Side-chain mutations in a minibinder against a DNA methylase

The surface of the DNA methylase covered by the binder was formed by two helical stretches and the loop between them. It mixed aromatic side chains with charged ones, most of them acidic. The binder, a 63-residue miniprotein, lay against this patch with its first and third helices. All structures and binding effects described here were predicted by computation, not measured.

Target sequence: MPEKGKIYARELGIDLDSRDETEYFKWFLACLLFGKPVQQSVASRTYSELVQHGITTPEAIQQAGWDRLVEILDQGHYVRYDYSTADKLLDVSAAVKEHGSFGNFLHECKDVEDVSSHLQEIKGVGPKTVEIFLRDMAHLLRENSPLE

Starting binder sequence: PPYLSEEEFEFDFEKFRFFVRHRGVDLSEEELRELLREAMREYGPHPNYRSFLRFFDRWLREQ

Folding the sequences together gives this model.
């Protein structure tokens, strides 16, 4: 059912079927890049640069810091939104760490609508990022509905 | 013979403001705009991260 021209997690080597919360965060990280009006090839290359530098967890993002994140984003040619995206990556990572993990963040949400609204409460996370994220995540979230 | 439209200049200004904020220097909006114009005179429109870094480090030394 994948629509032509749309990006999905498997195309970036992200295995959402593993049910590993680190893969869920990698997908969200990628969606942050695809949520800006840049060429898909630029966003994909930039995600690959983050992976190659080991920047795939909230902890790694915080440890890298703003300047290093900008440098890595620029290596992917993500230059139009590099500064604001570096801020967004740091803000997202801080928010996720407050919940302990991205898995805990998702588990505390009662349904897909709740995930959408809570993600968008994070500064810089807009509806386009969440649209892309849920395109590949919504069925998994419904299967793992929280208790109550 | 080109210089940026107002829209493109404001886009570059917002980028430069993010950059300067992470340098810990407090400048007024007018000072930031003039400083960006100086950077653009040296590096052309749309200065990249390395251009801002080189420009700003030199500017700080001259203060």
């Amino acid at each position: 059912m994948p629509e032509k021209g749309k990006i999905y997690a498997r195309e970036l080597g992200i295995d959402l079927d593993s049910r590993d919360e680190t893969e869920y965060f990698k997908w969200f990280l990628a969606c942050l890049l695809f949520g800006k009006p840049v060429q898909q090839s630029v966003a994909s290359r930039t995600y690959s640069e983050l992976v190659q530098h080991g920047i795939t967890t909230p902890e790694a993002i915080q440890q890298a810091g703003w300047d290093r994140l900008v440098e890595i984003l620029d290596q992917g040619h993500y230059v139009r939104y590099d500064y604001s995206t570096a801020d967004k990556l740091l803000d997202v990572s801080a928010a996720v760490k407050e919940h302990g993990s991205f898995g805990n963040f998702l588990h505390e949400c009662k349904d897909v609508e709740d995930v959408s609204s809570h993600l968008q409460e994070i500064k810089g996370v807009g509806p386009k990022t969440v649209e892309i994220f849920l395109r590949d995540m919504a069925h998994l979230l419904r299967e793992n509905s929280p208790l109550e | 013979p080109p210089y940026l439209s107002e829209e493109e200049f404001e886009f570059d200004f917002e980028k430069f403001r993010f950059f300067v904020r992470h340098r810990g220097v407090d400048l007024s909006e007018e000072e930031l705009r003039e400083l960006l114009r100086e950077a653009m005179r040296e590096y052309g429109p749309h200065p990249n991260y390395r251009s801002f870094l080189r420009f700003f480090d030199r500017w700080l030394r001259e203060q």

On the target, W66, D67, V70, E71 and D74 lay in one helical stretch, V79, R80 and Y81 in the loop, and D82, Y83, S84 and D87 in the next helix. Each variant was made from the running best, initially the starting design, and compared with it. All mutations were in the binder.

1. Y49L replaced a helix 3 tyrosine that hydrogen-bonded to target D67 and rested against V70, E71 and Y83. The mutation was predicted to be deleterious. No reliable binding arrangement emerged, so the leucine's contacts could not be assigned. A shorter, non-aromatic side chain may have been unable to span the surface that the ring had covered.

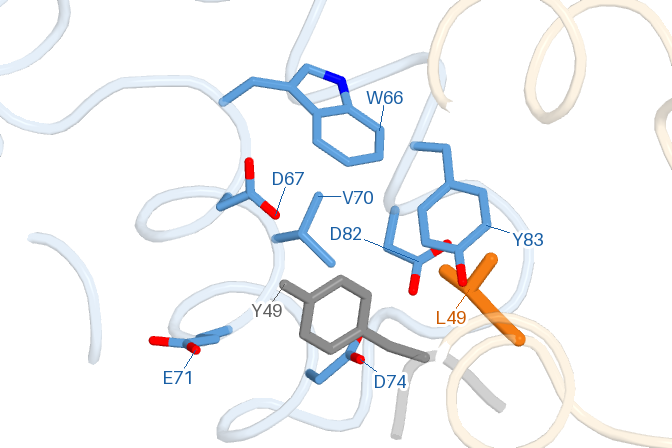
Y49L overlaid on the earlier pose, with the old side chain in gray, the new one in orange and target W66, D67, V70, E71, D74, D82 and Y83 in blue. Each close-up shows one of several predicted models, with close polar atoms joined by dashes; the description keeps to bonds found in a majority of the models.

2. In F52H, histidine took the place of a helix 3 phenylalanine that lay against target Y83. The predicted effect was deleterious, and the binder's position became uncertain. A polar ring was probably a poor substitute for a hydrophobic group beside the target tyrosine.

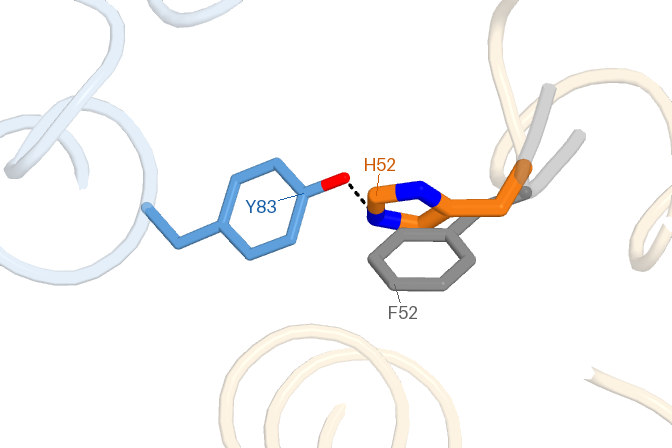
F52H shown with target Y83.

3. Binder F19 touched target Y83 from helix 1, and F19I exchanged its ring for a branched aliphatic group. This variant was predicted to be deleterious and could not be placed on the target with confidence. Lost aromatic packing may have been responsible, as may the strain that β-branching can impose on a helix.

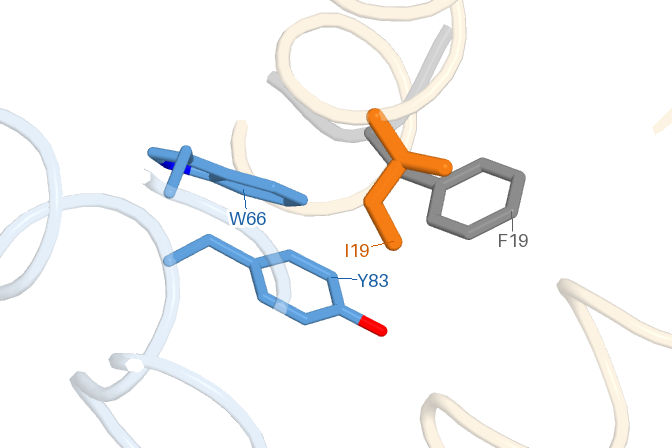
F19I overlaid on the earlier pose, with target W66 and Y83.

4. Y49I put isoleucine where tyrosine had hydrogen-bonded to target D67 and contacted V70, E71 and Y83. It was predicted to be deleterious, leaving no well-defined complex. Taken with Y49L, this suggested that hydrophobicity alone was insufficient at this position.

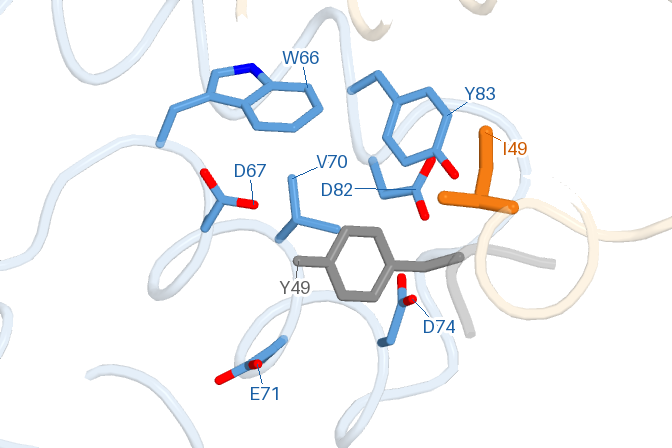
Y49I overlaid on the earlier pose, among target residues including D67, V70, E71 and Y83.

5. F52W enlarged the helix 3 ring that leaned on target Y83. The substitution was predicted to be deleterious, and the variant had no dependable binding mode. Because tryptophan preserved aromatic character, its bulk or its polar ring nitrogen was the likelier difficulty.

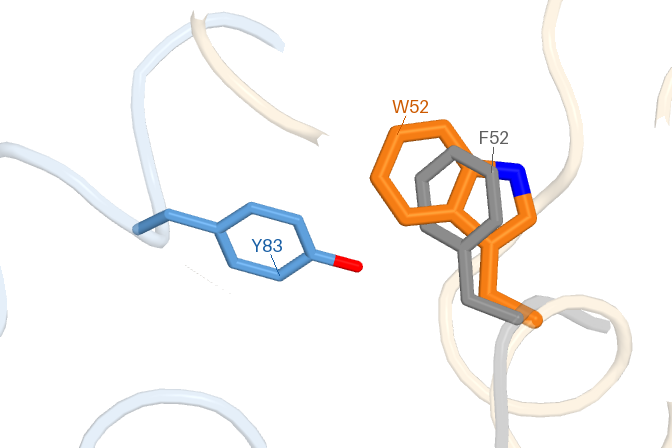
F52W overlaid on the earlier pose, beside target Y83.

6. R23E reversed the charge of a helix 1 arginine that formed a salt bridge with target D67. A deleterious effect was predicted, with no clear placement of the binder. The glutamate presumably turned an attraction into a repulsion on an already acidic surface.

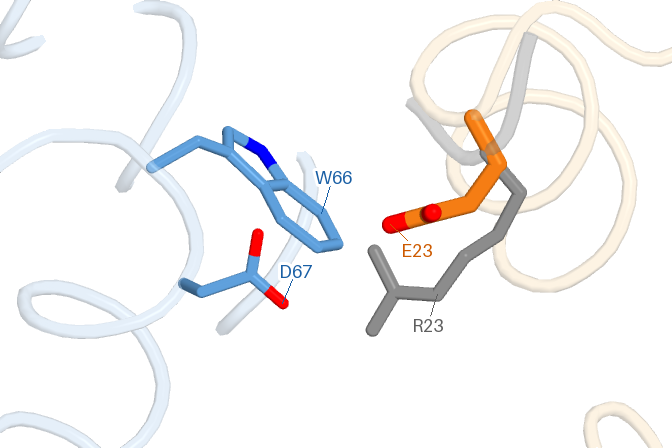
R23E overlaid on the earlier pose, near target W66 and D67.

7. H22A removed a helix 1 imidazole that hydrogen-bonded to target W66 and D87 and also lay against the W66 ring. The truncation was predicted to be deleterious, and the complex became ill defined. A methyl group could not make those hydrogen bonds, so the binder probably lost a link between the two target helices.

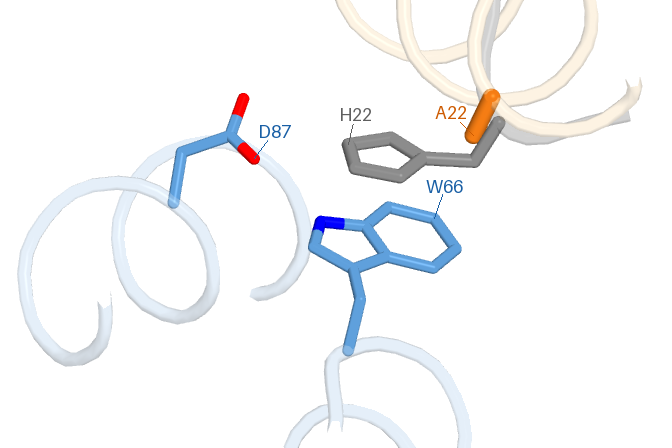
H22A overlaid on the earlier pose, with target W66 and D87.

8. With F19V, valine replaced the helix 1 phenylalanine next to target Y83. The variant was predicted to be deleterious, and its contacts were too uncertain to describe. Like isoleucine, valine was β-branched and lacked a ring, so either explanation offered for F19I remained possible.

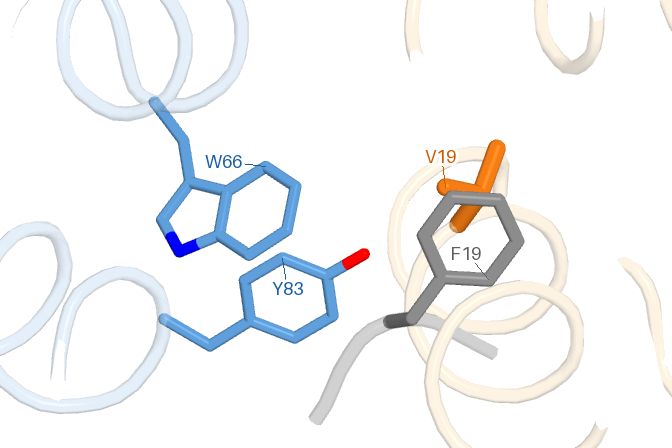
F19V shown with target W66 and Y83.

9. F11H introduced histidine in helix 1, where phenylalanine had rested on target loop residues R80 and Y81. This mutation was predicted to be strongly beneficial, and the variant became the running best. H11 kept that packing and added a hydrogen bond to the backbone of target R80, while binder F19 gained contact with target W66. A ring able to both pack and hydrogen-bond probably fixed the binder more precisely against the loop.

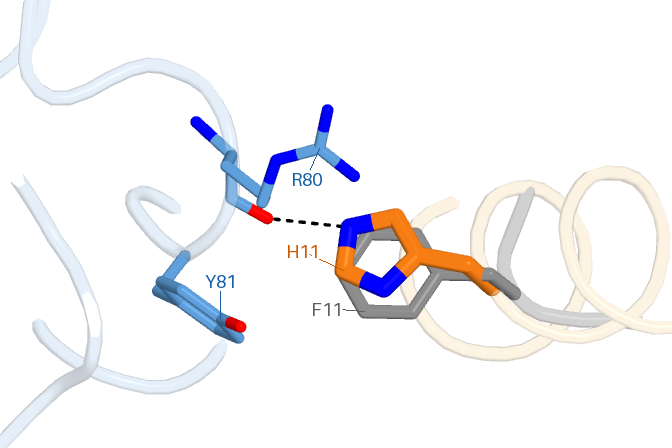
F11H shown with target R80 and Y81.

10. Y49F removed the hydroxyl from the helix 3 tyrosine. In the running best, this residue hydrogen-bonded to target D67, contacted V70, E71 and Y83, and made a backbone hydrogen bond to Y83. The change was predicted to be beneficial and was carried forward with F11H. F49 lacked the hydrogen bonds but lay against target W66, D67, V70, E71 and Y83. Read alongside the leucine and isoleucine variants, this implied that the flat aromatic ring mattered and the hydroxyl was dispensable.

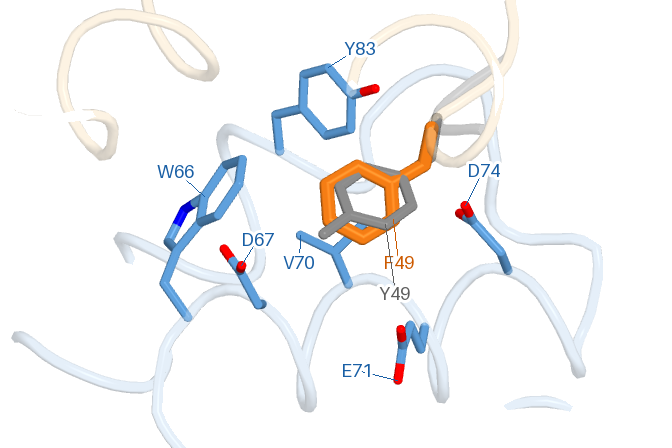
Y49F among target W66, D67, V70, E71, D74 and Y83.

11. F18L substituted leucine for a helix 1 phenylalanine that touched target Y83, S84 and D87. Predicted to be strongly beneficial, it joined F11H/Y49F in the running best. L18 still met target Y83 and S84 but no longer pressed against D87. The smaller side chain may have given that aspartate more room to engage binder R21 and H22, although the contacts alone did not explain so large a gain.

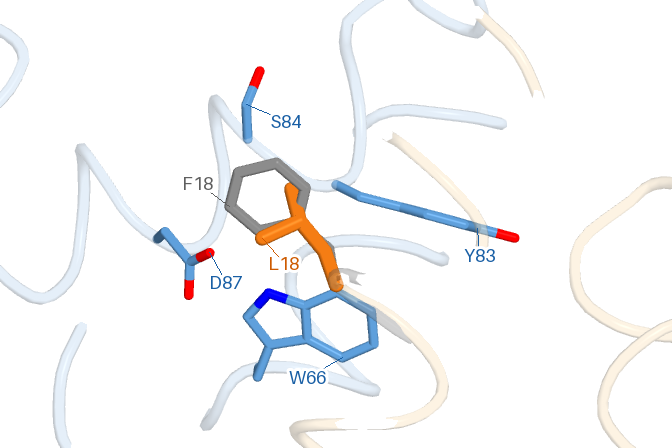
F18L shown with target W66, Y83, S84 and D87.

12. F52I exchanged the helix 3 ring beside target Y83 for isoleucine. The mutation was predicted to be neutral and was not retained. I52 only grazed Y83, suggesting that close aromatic packing was unnecessary here and that a nonpolar side chain of moderate size sufficed. Histidine and tryptophan had been tried in the starting design, however, so the intervening mutations might also have made the position more tolerant.

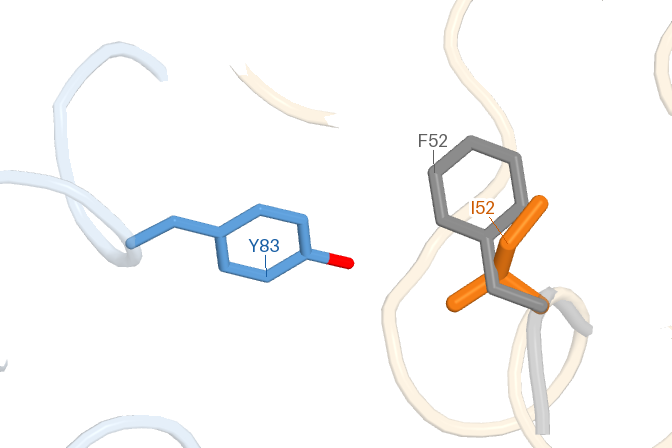
F52I beside target Y83.

13. Binder N48, a loop residue in marginal contact with target Y83, lost its side chain in N48G. The prediction was neutral, and the running best stood. Glycine remained in equally faint contact with Y83, so the asparagine side chain had apparently contributed little.

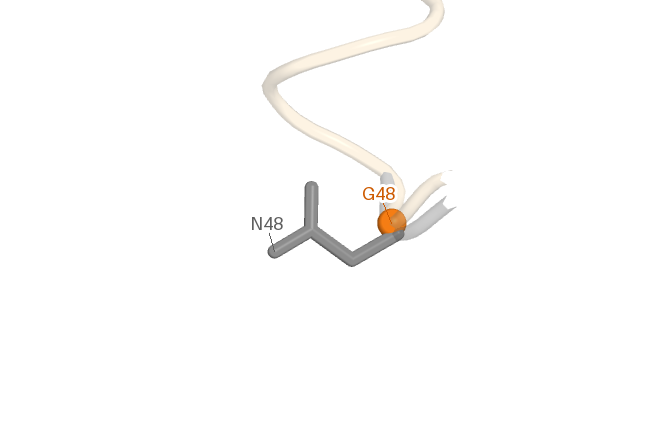
N48G, with no target residue near enough to be drawn.

14. R54E reversed a charge at a helix 3 position that had no persistent contact with the target. This was predicted to be neutral and was not adopted. The glutamate likewise found no lasting partner. The contrast with R23E suggested that the location of a charge mattered more than the binder's net charge.

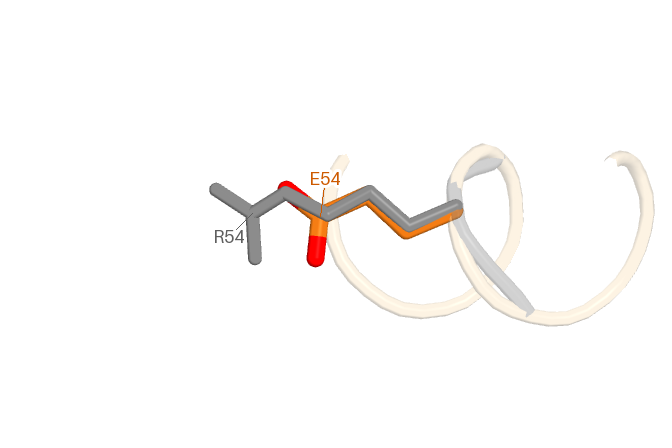
R54E, with no target residue within drawing range.

15. H22I placed isoleucine where histidine had hydrogen-bonded to target W66 and D87 and rested on W66. The variant was predicted to be strongly deleterious, with no trustworthy bound arrangement. Hydrophobic bulk apparently could not replace the polar ring, and it may have crowded the D87 carboxylate without offering it a partner.

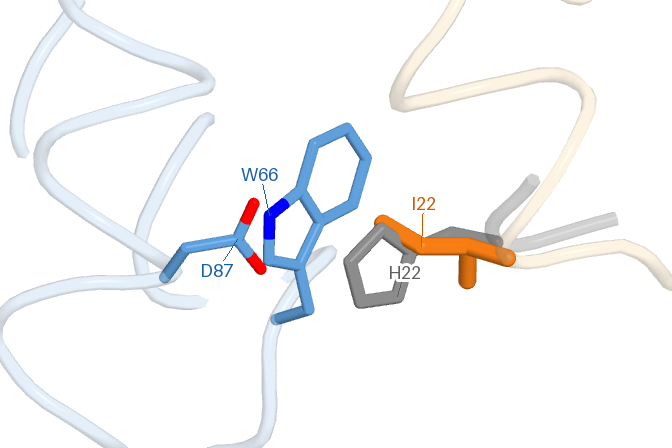
H22I overlaid on the earlier pose, near target W66 and D87.

16. L53K replaced a helix 3 leucine that did not consistently reach the target. Its effect was predicted to be neutral, so the leucine stayed. K53 did form a salt bridge with target E71, but the cost of desolvating and ordering the flexible lysine may have cancelled the attraction.

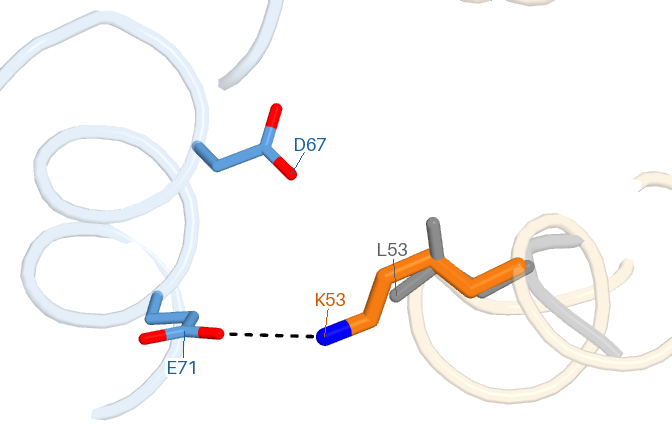
L53K shown with target D67 and E71.

17. H22N substituted an amide for the imidazole that lay against target W66 and hydrogen-bonded to W66 and D87. A strongly deleterious effect was predicted, and the binder could no longer be positioned reliably. Although capable of hydrogen bonding, asparagine probably lacked the reach and ring surface needed here.

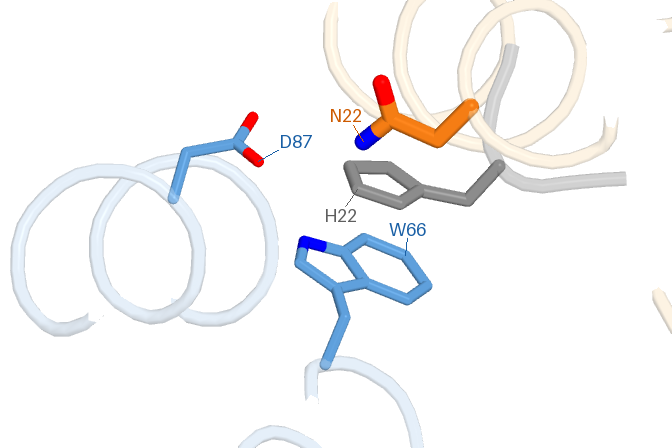
H22N overlaid on the earlier pose, alongside target W66 and D87.

The best design overall was F11H/Y49F/F18L. Together these mutations were predicted to be strongly beneficial relative to the starting design, and the interface was modelled with confidence.

Final binder sequence: PPYLSEEEFEHDFEKFRLFVRHRGVDLSEEELRELLREAMREYGPHPNFRSFLRFFDRWLREQ

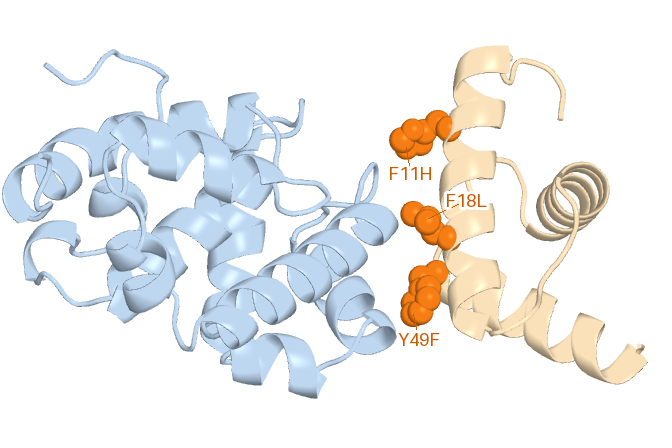
The whole final complex, with the target in pale blue, the binder in pale orange and the side chains introduced by F11H/Y49F/F18L as orange spheres.

The predictions favored a binder that surrounded target Y83 with hydrophobic side chains of suitable shape. On the binder, this meant leucine over phenylalanine at position 18, phenylalanine over isoleucine or valine at 19, and an aromatic ring at 49, preferably phenylalanine. Position 52 accepted phenylalanine or, in the improved design, isoleucine.

Around this core, the predictions favored well-placed polar groups: histidine at binder position 11 to meet the backbone of target R80, histidine at 22 to link target W66 and D87, and arginine at 23 opposite target D67. Binder K15 paired with target D82, hydrogen-bonded to the V79 backbone and touched Y83, while binder R21 paired with target D87 despite the nearby positive charge of target K123. Neither K15 nor R21 was mutated, so their importance was inferred from contacts alone.

Changes at the peripheral binder positions 48, 53 and 54 brought no predicted gain, even when they added a salt bridge. The choices to avoid, according to the predictions, were replacing H22, putting an acid at 23, using the branched aliphatic residues tried at 19 and 49, and placing a polar or oversized ring at 52.